An arginine on a helix of a universal stress protein from Pseudomonadaceae lay at the centre of the site examined here, with two more helical arginines, two glutamates and a leucine nearby. The binder was a nanobody, numbered here sequentially along its chain. All structures and outcomes were computed, and no affinity was measured.

Target: MYQRILLAIDGAAQSPRIIATAGELARCNGAQVHVVCAVDRAFAMPRQDVLEYPPAEQEQNEAQALVDEAVAQLQPCSASGAVVAGDPARAILREAERLGCDLIVIGHRHLGRIERLLDPSVGQRVIERAPCPVLVEVRE

Starting nanobody: QVQLVESGGGLVQVGGSLRLSCVVSGSIPSNFWEGWYRQAPGKRREMVADIDSDGSADYAGSVKGRFTISRDNAKKTSYLQMNNVKPEDTGVYYCRLNQNSAYWGQGTQVTVSS

Computed backbone of the complex, before any changes:
Amino acid sequence: MYQRILLAIDGAAQSPRIIATAGELARCNGAQVHVVCAVDRAFAMPRQDVLEYPPAEQEQNEAQALVDEAVAQLQPCSASGAVVAGDPARAILREAERLGCDLIVIGHRHLGRIERLLDPSVGQRVIERAPCPVLVEVRE
Amino acid sequence: QVQLVESGGGLVQVGGSLRLSCVVSGSIPSNFWEGWYRQAPGKRREMVADIDSDGSADYAGSVKGRFTISRDNAKKTSYLQMNNVKPEDTGVYYCRLNQNSAYWGQGTQVTVSS
């Protein structure tokens, strides 16, 4: 059924459940999994109050480490990963299209429970604009 | 039904400037975004720039600092301002609306001459 699964993770440590869900779907379908983590430009270079901010290189490296860890946890499934920049929802959707993904998997943090003040949430924007089915793993 | 029409393509000298326009007709979906893509001969179509309904824009690394995307909501028109063009910018430029039900224009040719 599914052949190319996009697994979208945020820049924080991921729940093992979302990675396990993507892996189970990949095994059941003989699918590839592409892990993507979007780094928001506004988040990488804050310009208010205290002018101390993490270097863009550090944020990129931290996101890459999370992607690499998820890819490793997906073994033996065929998996790859990338860190992409820009608005998270648009970045997720662009990556899904570029790779020809036929399923997008996102977690509950993409629903914006923590970022509800950023209306609408990343998850909501992905669901409303996706060119393929979206699976939301809401369990922790 | 949604239609997109690009214009403004043509021949431009290296280092020059060109402005592309994309007019959208028909009923635009809510929560839309617009993008400009390009395709060089023998290559895949690639994203150049996109812009959300709130004006937030993103750019491909190869054009950042040289190209600017903008939108006039009243005219239902997006623009791609191409400055300091390079031979690598040669290709057919397409505008696109939405990801869910992708709507593409017919494309406009940009040729950068030395």
């Amino acid at each position: 059924m599914y052949q190319r699964i996009l697994l979208a993770i945020d820049g924080a440590a991921q729940s093992p459940r979302i990675i396990a869900t993507a892996g189970e779907l990949a095994r059941c379908n003989g699918a590839q999994v592409h892990v993507v983590c979007a780094v928001d430009r506004a988040f990488a270079m804050p310009r208010q109050d205290v002018l101390e901010y993490p270097p863009a290189e550090q944020e990129q490296n931290e996101a890459q480490a999370l992607v690499d860890e998820a890819v490793a946890q997906l073994q033996p499934c065929s998996a790859s990963g990338a860190v992409v920049a820009g608005d998270p929802a648009r970045a997720i959707l662009r990556e899904a299209e570029r790779l020809g993904c036929d399923l997008i998997v996102i977690g509950h943090r993409h629903l914006g429970r923590i970022e509800r003040l950023l209306d609408p949430s990343v998850g909501q924007r992905v669901i409303e604009r996706a060119p393929c089915p979206v699976l939301v793993e809401v369990r922790e | 039904q949604v239609q997109l029409v690009e214009s403004g393509g043509g021949l431009v000298q290296v280092g020059g400037s060109l402005r592309l326009s994309c007019v959208v007709s028909g009923s635009i979906p809510s929560n839309f975004w617009e993008g400009w893509y390009r395709q060089a001969p023998g290559k895949r179509r690639e994203m150049v720039a996109d812009i959300d309904s709130d004006g937030s824009a993103d750019y491909a690394g190869s054009v950042k600092g040289r190209f600017t995307i903008s939108r006039d909501n009243a005219k239902k028109t997006s623009y791609l301002q191409m400055n300091n063009v390079k031979p690598e910018d040669t290709g057919v430029y397409y505008c696109r609306l939405n990801q869910n039900s992708a709507y593409w224009g017919q494309g406009t040719q940009v040729t950068v001459s030395s």

That central arginine, the target's R90, met the binder's D50, D52, S56 and D58 in CDR2. From CDR1, W33 lay against the target's R90, L93 and R129, while framework residue M47 rested on the target's R94.

The mutation N98W, in CDR3, was predicted to boost binding. The asparagine had made no lasting contact, whereas the tryptophan packed against the target's E97 and P131 and hydrogen-bonded to the backbone of R129. An indole offers both a broad face and an NH donor, which probably suited this mixed surface. The variant became the current lead.

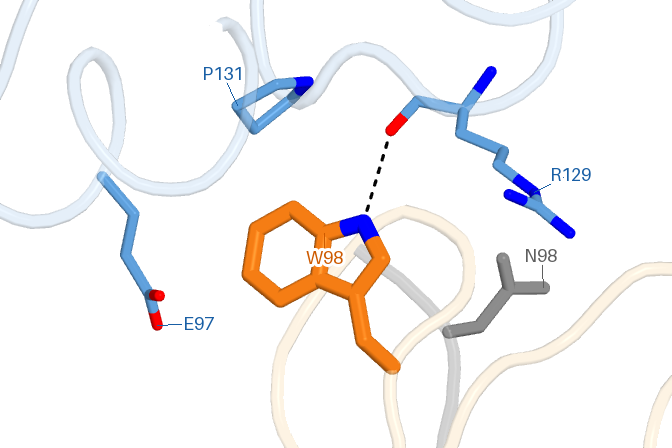
N98W beside the target's E97, R129 and P131, with the old side chain gray, the new one orange and target residues blue. In every panel, a dashed line is a polar contact in that particular model; the text follows the consensus of the predictions, so the two can differ.

W33L with W98T was strongly disfavored by the calculation. Both rings were removed, one from the target's R90, L93 and R129, the other from E97 and P131, and no reliable pose emerged. Smaller side chains presumably covered these surfaces poorly, though the two losses could not be separated.

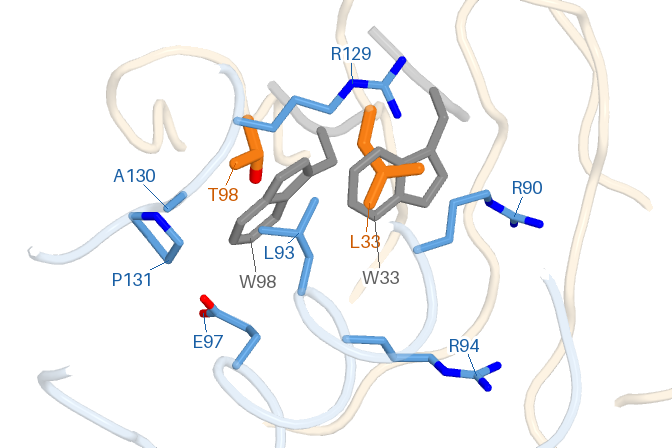
W33L and W98T with the target's R90, L93, E97, R129 and P131.

The pair N31D and R96T was predicted to bind far worse, leaving the binding mode uncertain. The binder's N31, in CDR1, had hydrogen-bonded to the target's E128 and R129, and its R96, in CDR3, had formed a salt bridge with E97. Aspartate lacks the amide donor and might repel E128, while threonine cannot form a salt bridge.

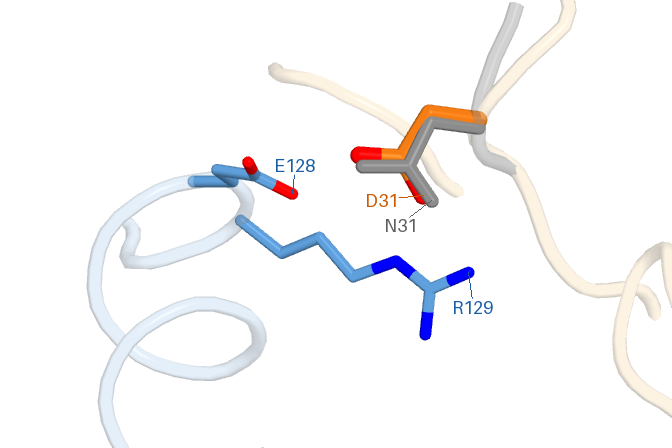
N31D near the target's E128 and R129, overlaid on the earlier pose.

Combining D52G and D58N greatly diminished predicted binding. The binder's D52 had paired with the target's R90 and R129, and D58 with R41, R90 and R94. No dependable pose remained, plausibly because two negative charges had been withdrawn from a cluster of arginines.

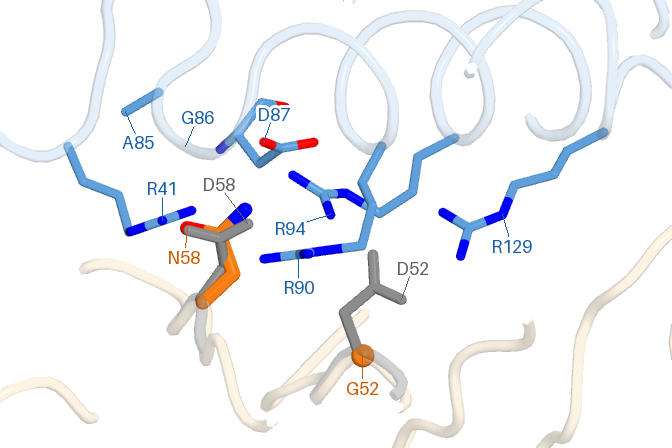
D52G and D58N among the target's R41, R90, R94 and R129, overlaid on the earlier pose.

F32Y with S56R underperformed badly in silico and could not be placed with confidence. The binder's F32, in CDR1, had only grazed the target's R129, while S56 had hydrogen-bonded to R90. A bulky cation beside R90 was the likelier difficulty, but the tyrosine could not be excluded.

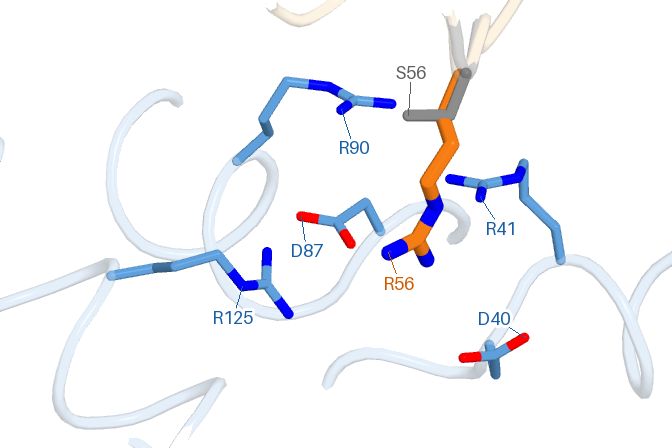
S56R near the target's R41, D87 and R90, overlaid on the earlier pose.

The calculation heavily disfavored N31I with N100D, returning no convincing pose. Isoleucine could not reproduce the side-chain hydrogen bonds of the binder's N31. In CDR3, N100 had leaned on the target's R129, and an aspartate there may have been repelled by E128 and nearby backbone carbonyls.

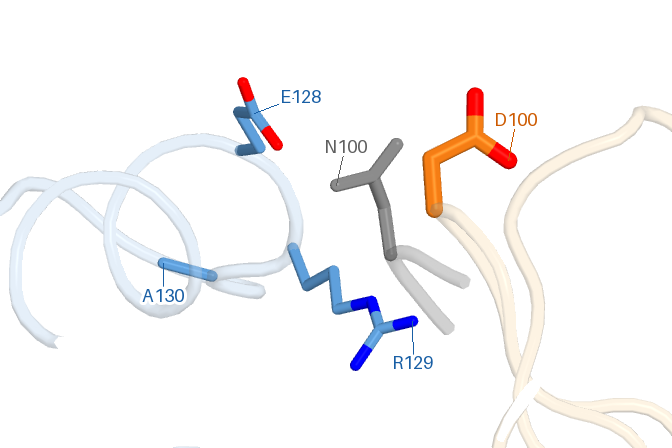
N100D near the target's E128, R129 and A130, overlaid on the earlier pose.

D58Y alone was predicted to destabilize the complex severely. Besides its salt bridges, the aspartate had fitted against the target's G86 and hydrogen-bonded to the backbone of D87. With tyrosine the pose became indeterminate, suggesting that a large neutral ring was a poor substitute for a compact anion at this loop.

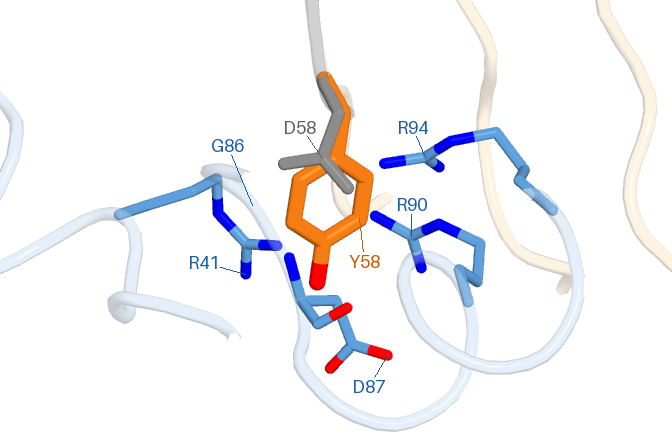
D58Y near the target's R41, G86, D87, R90 and R94, overlaid on the earlier pose.

A variant carrying F32L and S56L was predicted to bind much worse, again without a trustworthy pose. The binder's F32 had little contact to lose, but leucine at 56 removed the hydroxyl that had engaged the target's R90. As with S56R, the accompanying mutation left the cause open.

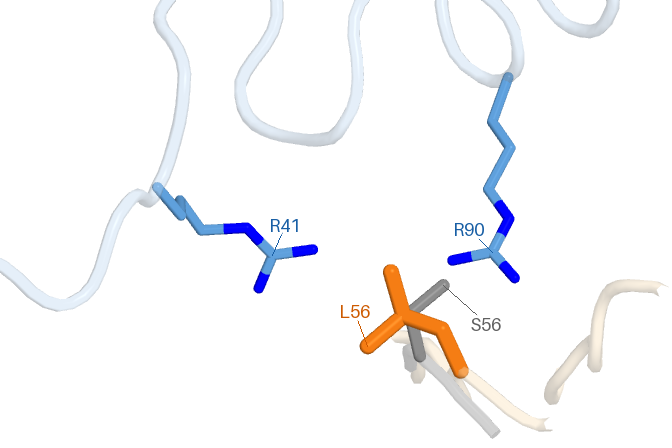
S56L beside the target's R41 and R90.

F32I with R96H was favored by the calculation and became the current lead. Isoleucine, like phenylalanine, only brushed the target's R129, and histidine gave up the salt bridge to E97 without a steady replacement. Elsewhere, the binder's N100 gained hydrogen bonds to the backbone of the target's R129 and A130. CDR3 may have settled differently, though neither mutation could be credited alone. The dispensable salt bridge also cast suspicion on N31D in the earlier pairing with R96T.

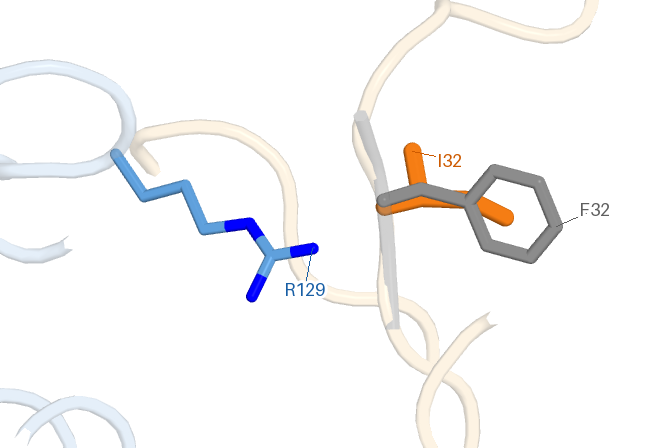
F32I beside the target's R129.

A102G, in CDR3, was predicted to diminish binding. The alanine had scarcely reached the target's E97, whereas glycine made a backbone hydrogen bond to it, and both interface tryptophans gained packing. However, the binder's N31 lost its packing on R129, and A57 lost a backbone hydrogen bond to the target's R41. These mixed changes did not clearly explain the result; glycine may have loosened the loop. The alanine was retained.

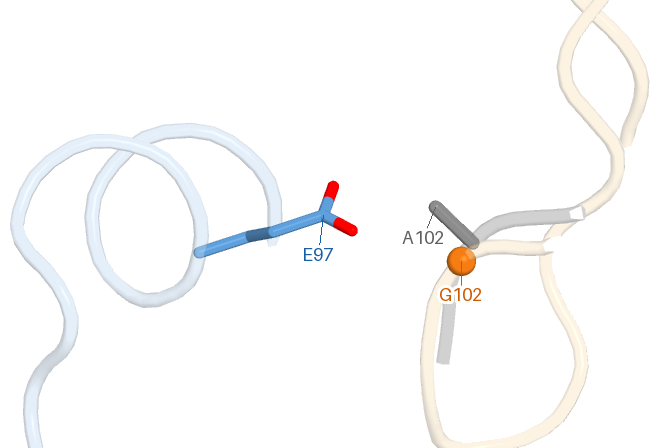
A102G beside the target's E97.

Together, I32H and N100R were predicted to stabilize the complex. Histidine remained at the fringe of the target's R129. The new arginine hydrogen-bonded to the backbone of the target's I127, E128 and A130, packed on R129 and A130, and made a main-chain hydrogen bond with R129. The binder's Q99 also engaged E128 and R129, although contacts with R41 and the packing of N31 on R129 were lost. Carbonyls exposed at the end of a helix suit a long, positive hydrogen-bond donor, making arginine the more plausible contributor. Both mutations passed into the current lead.

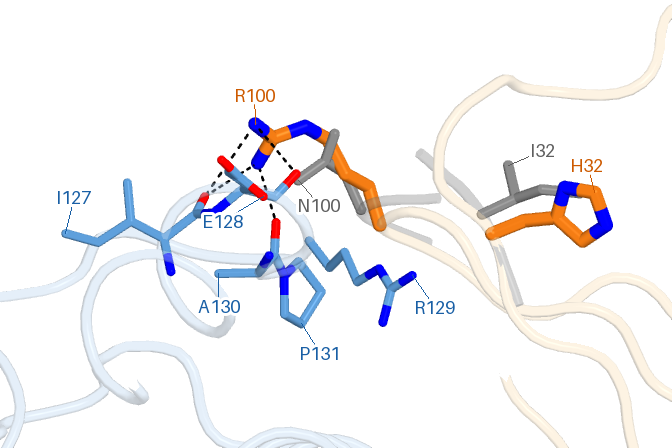
I32H and N100R with the target's I127, E128, R129, A130 and P131.

On this background, D58N was predicted to bind worse. Asparagine preserved the packing on the target's G86 and the hydrogen bond to the D87 backbone, but not the salt bridges to R90 and R94. The binder's R44 also came near the target's like-charged R98. Since the shape hardly changed, the result pointed to the value of the charge itself.

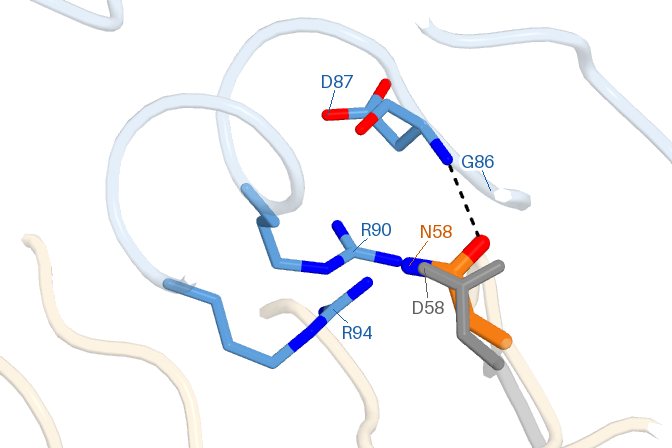
D58N with the target's G86, D87, R90 and R94.

D50T with D52R was predicted to destabilize the complex greatly, and no well-defined pose was found. The binder's D50 had bridged the target's R90 and R94, and D52 had bridged R90 and R129. Neutralizing one charge and reversing the other probably turned attraction into repulsion.

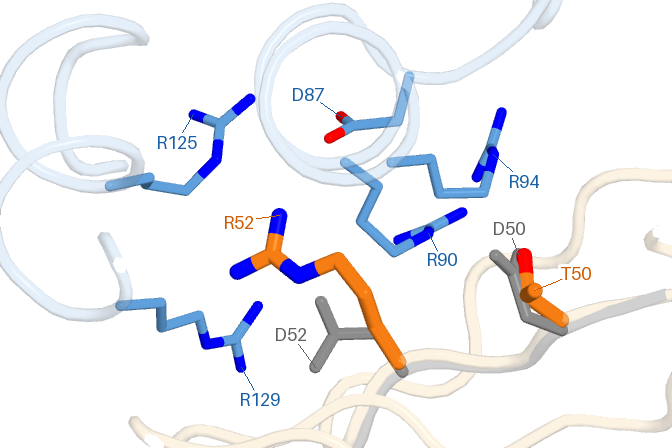
D50T and D52R among the target's R90, R94 and R129, overlaid on the earlier pose.

R100F fell far behind the current lead in silico. Phenylalanine made only glancing contact with the target's E128, and the hydrogen bonds to the backbone from I127 to A130 disappeared. The binder's N31 and Q99 also lost their bonds to E128. This single mutation supported the inference that position 100 needed hydrogen-bond donors, which bulk could not replace.

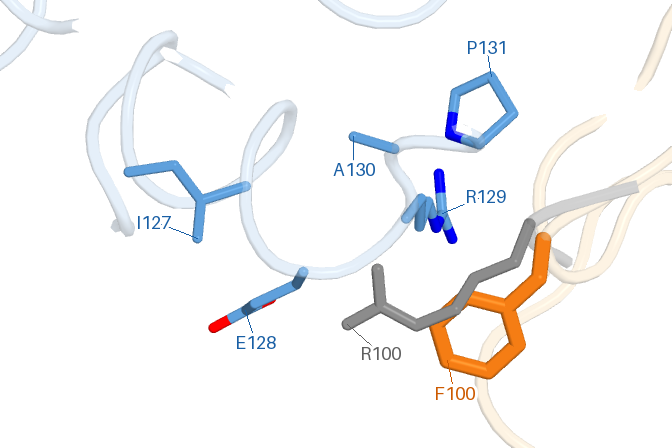
R100F beside the target's I127, E128, R129 and A130.

S56T left predicted binding about the same. Serine's hydrogen bonds to the target's R90 gave way to faint contact with R41 and R90, while the binder's D52 gained packing on R90. Those bonds were apparently not essential, so bulk may have mattered more in the arginine and leucine variants. The current lead kept its serine.

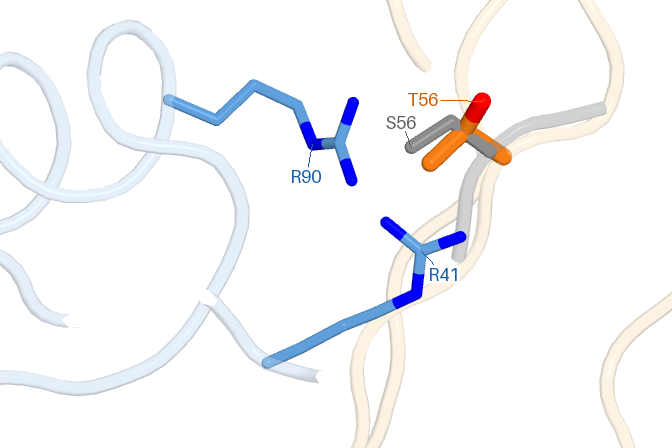
S56T beside the target's R41 and R90.

W33N with D58G was sharply disfavored by the calculation, yielding no credible pose. It removed both the ring covering the target's R90, L93 and R129 and the carboxylate paired with R90 and R94. The D58 mutation might have sufficed, so the tryptophan's share remained uncertain.

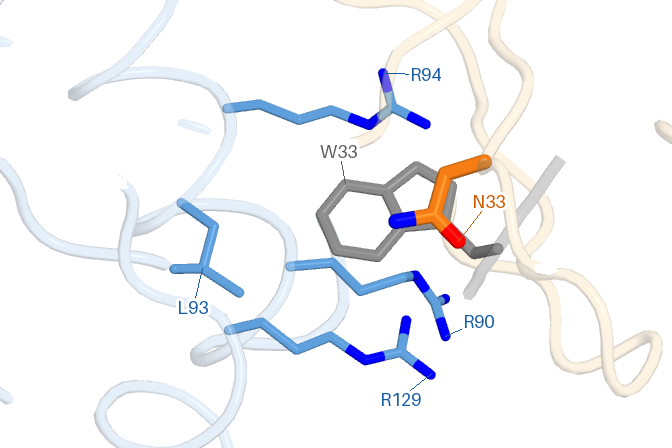
W33N near the target's R90, L93, R94 and R129.

The best design carried F32H, R96H, N98W and N100R. It was predicted to bind far better than the starting nanobody, with a confidently modelled interface.

Its sequence: QVQLVESGGGLVQVGGSLRLSCVVSGSIPSNHWEGWYRQAPGKRREMVADIDSDGSADYAGSVKGRFTISRDNAKKTSYLQMNNVKPEDTGVYYCHLWQRSAYWGQGTQVTVSS

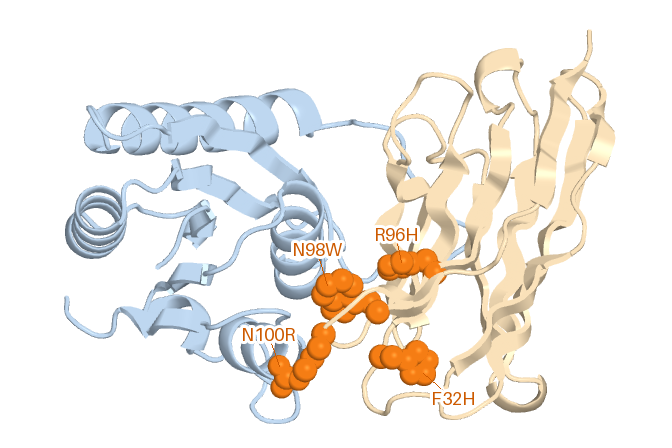
The final complex, with the target pale blue, the binder pale orange and side chains that differ from the start as orange spheres.

For this target, the predictions favored carboxylates at binder positions 50, 52 and 58, facing the target's R90, R94 and R129; only D58 was tested alone. They favored tryptophan at binder position 98, against the target's E97 and P131, and a long cationic donor at 100, reaching the backbone from I127 to A130. Paired mutations also suggested keeping the binder's W33, an amide at 31 and a small polar residue at 56, whereas position 32 accepted several side chains and the salt bridge from 96 could be spared. The calculations argued against neutralizing or reversing the CDR2 charges, shrinking the tryptophans, placing phenylalanine or possibly an acid at 100, and introducing glycine at 102.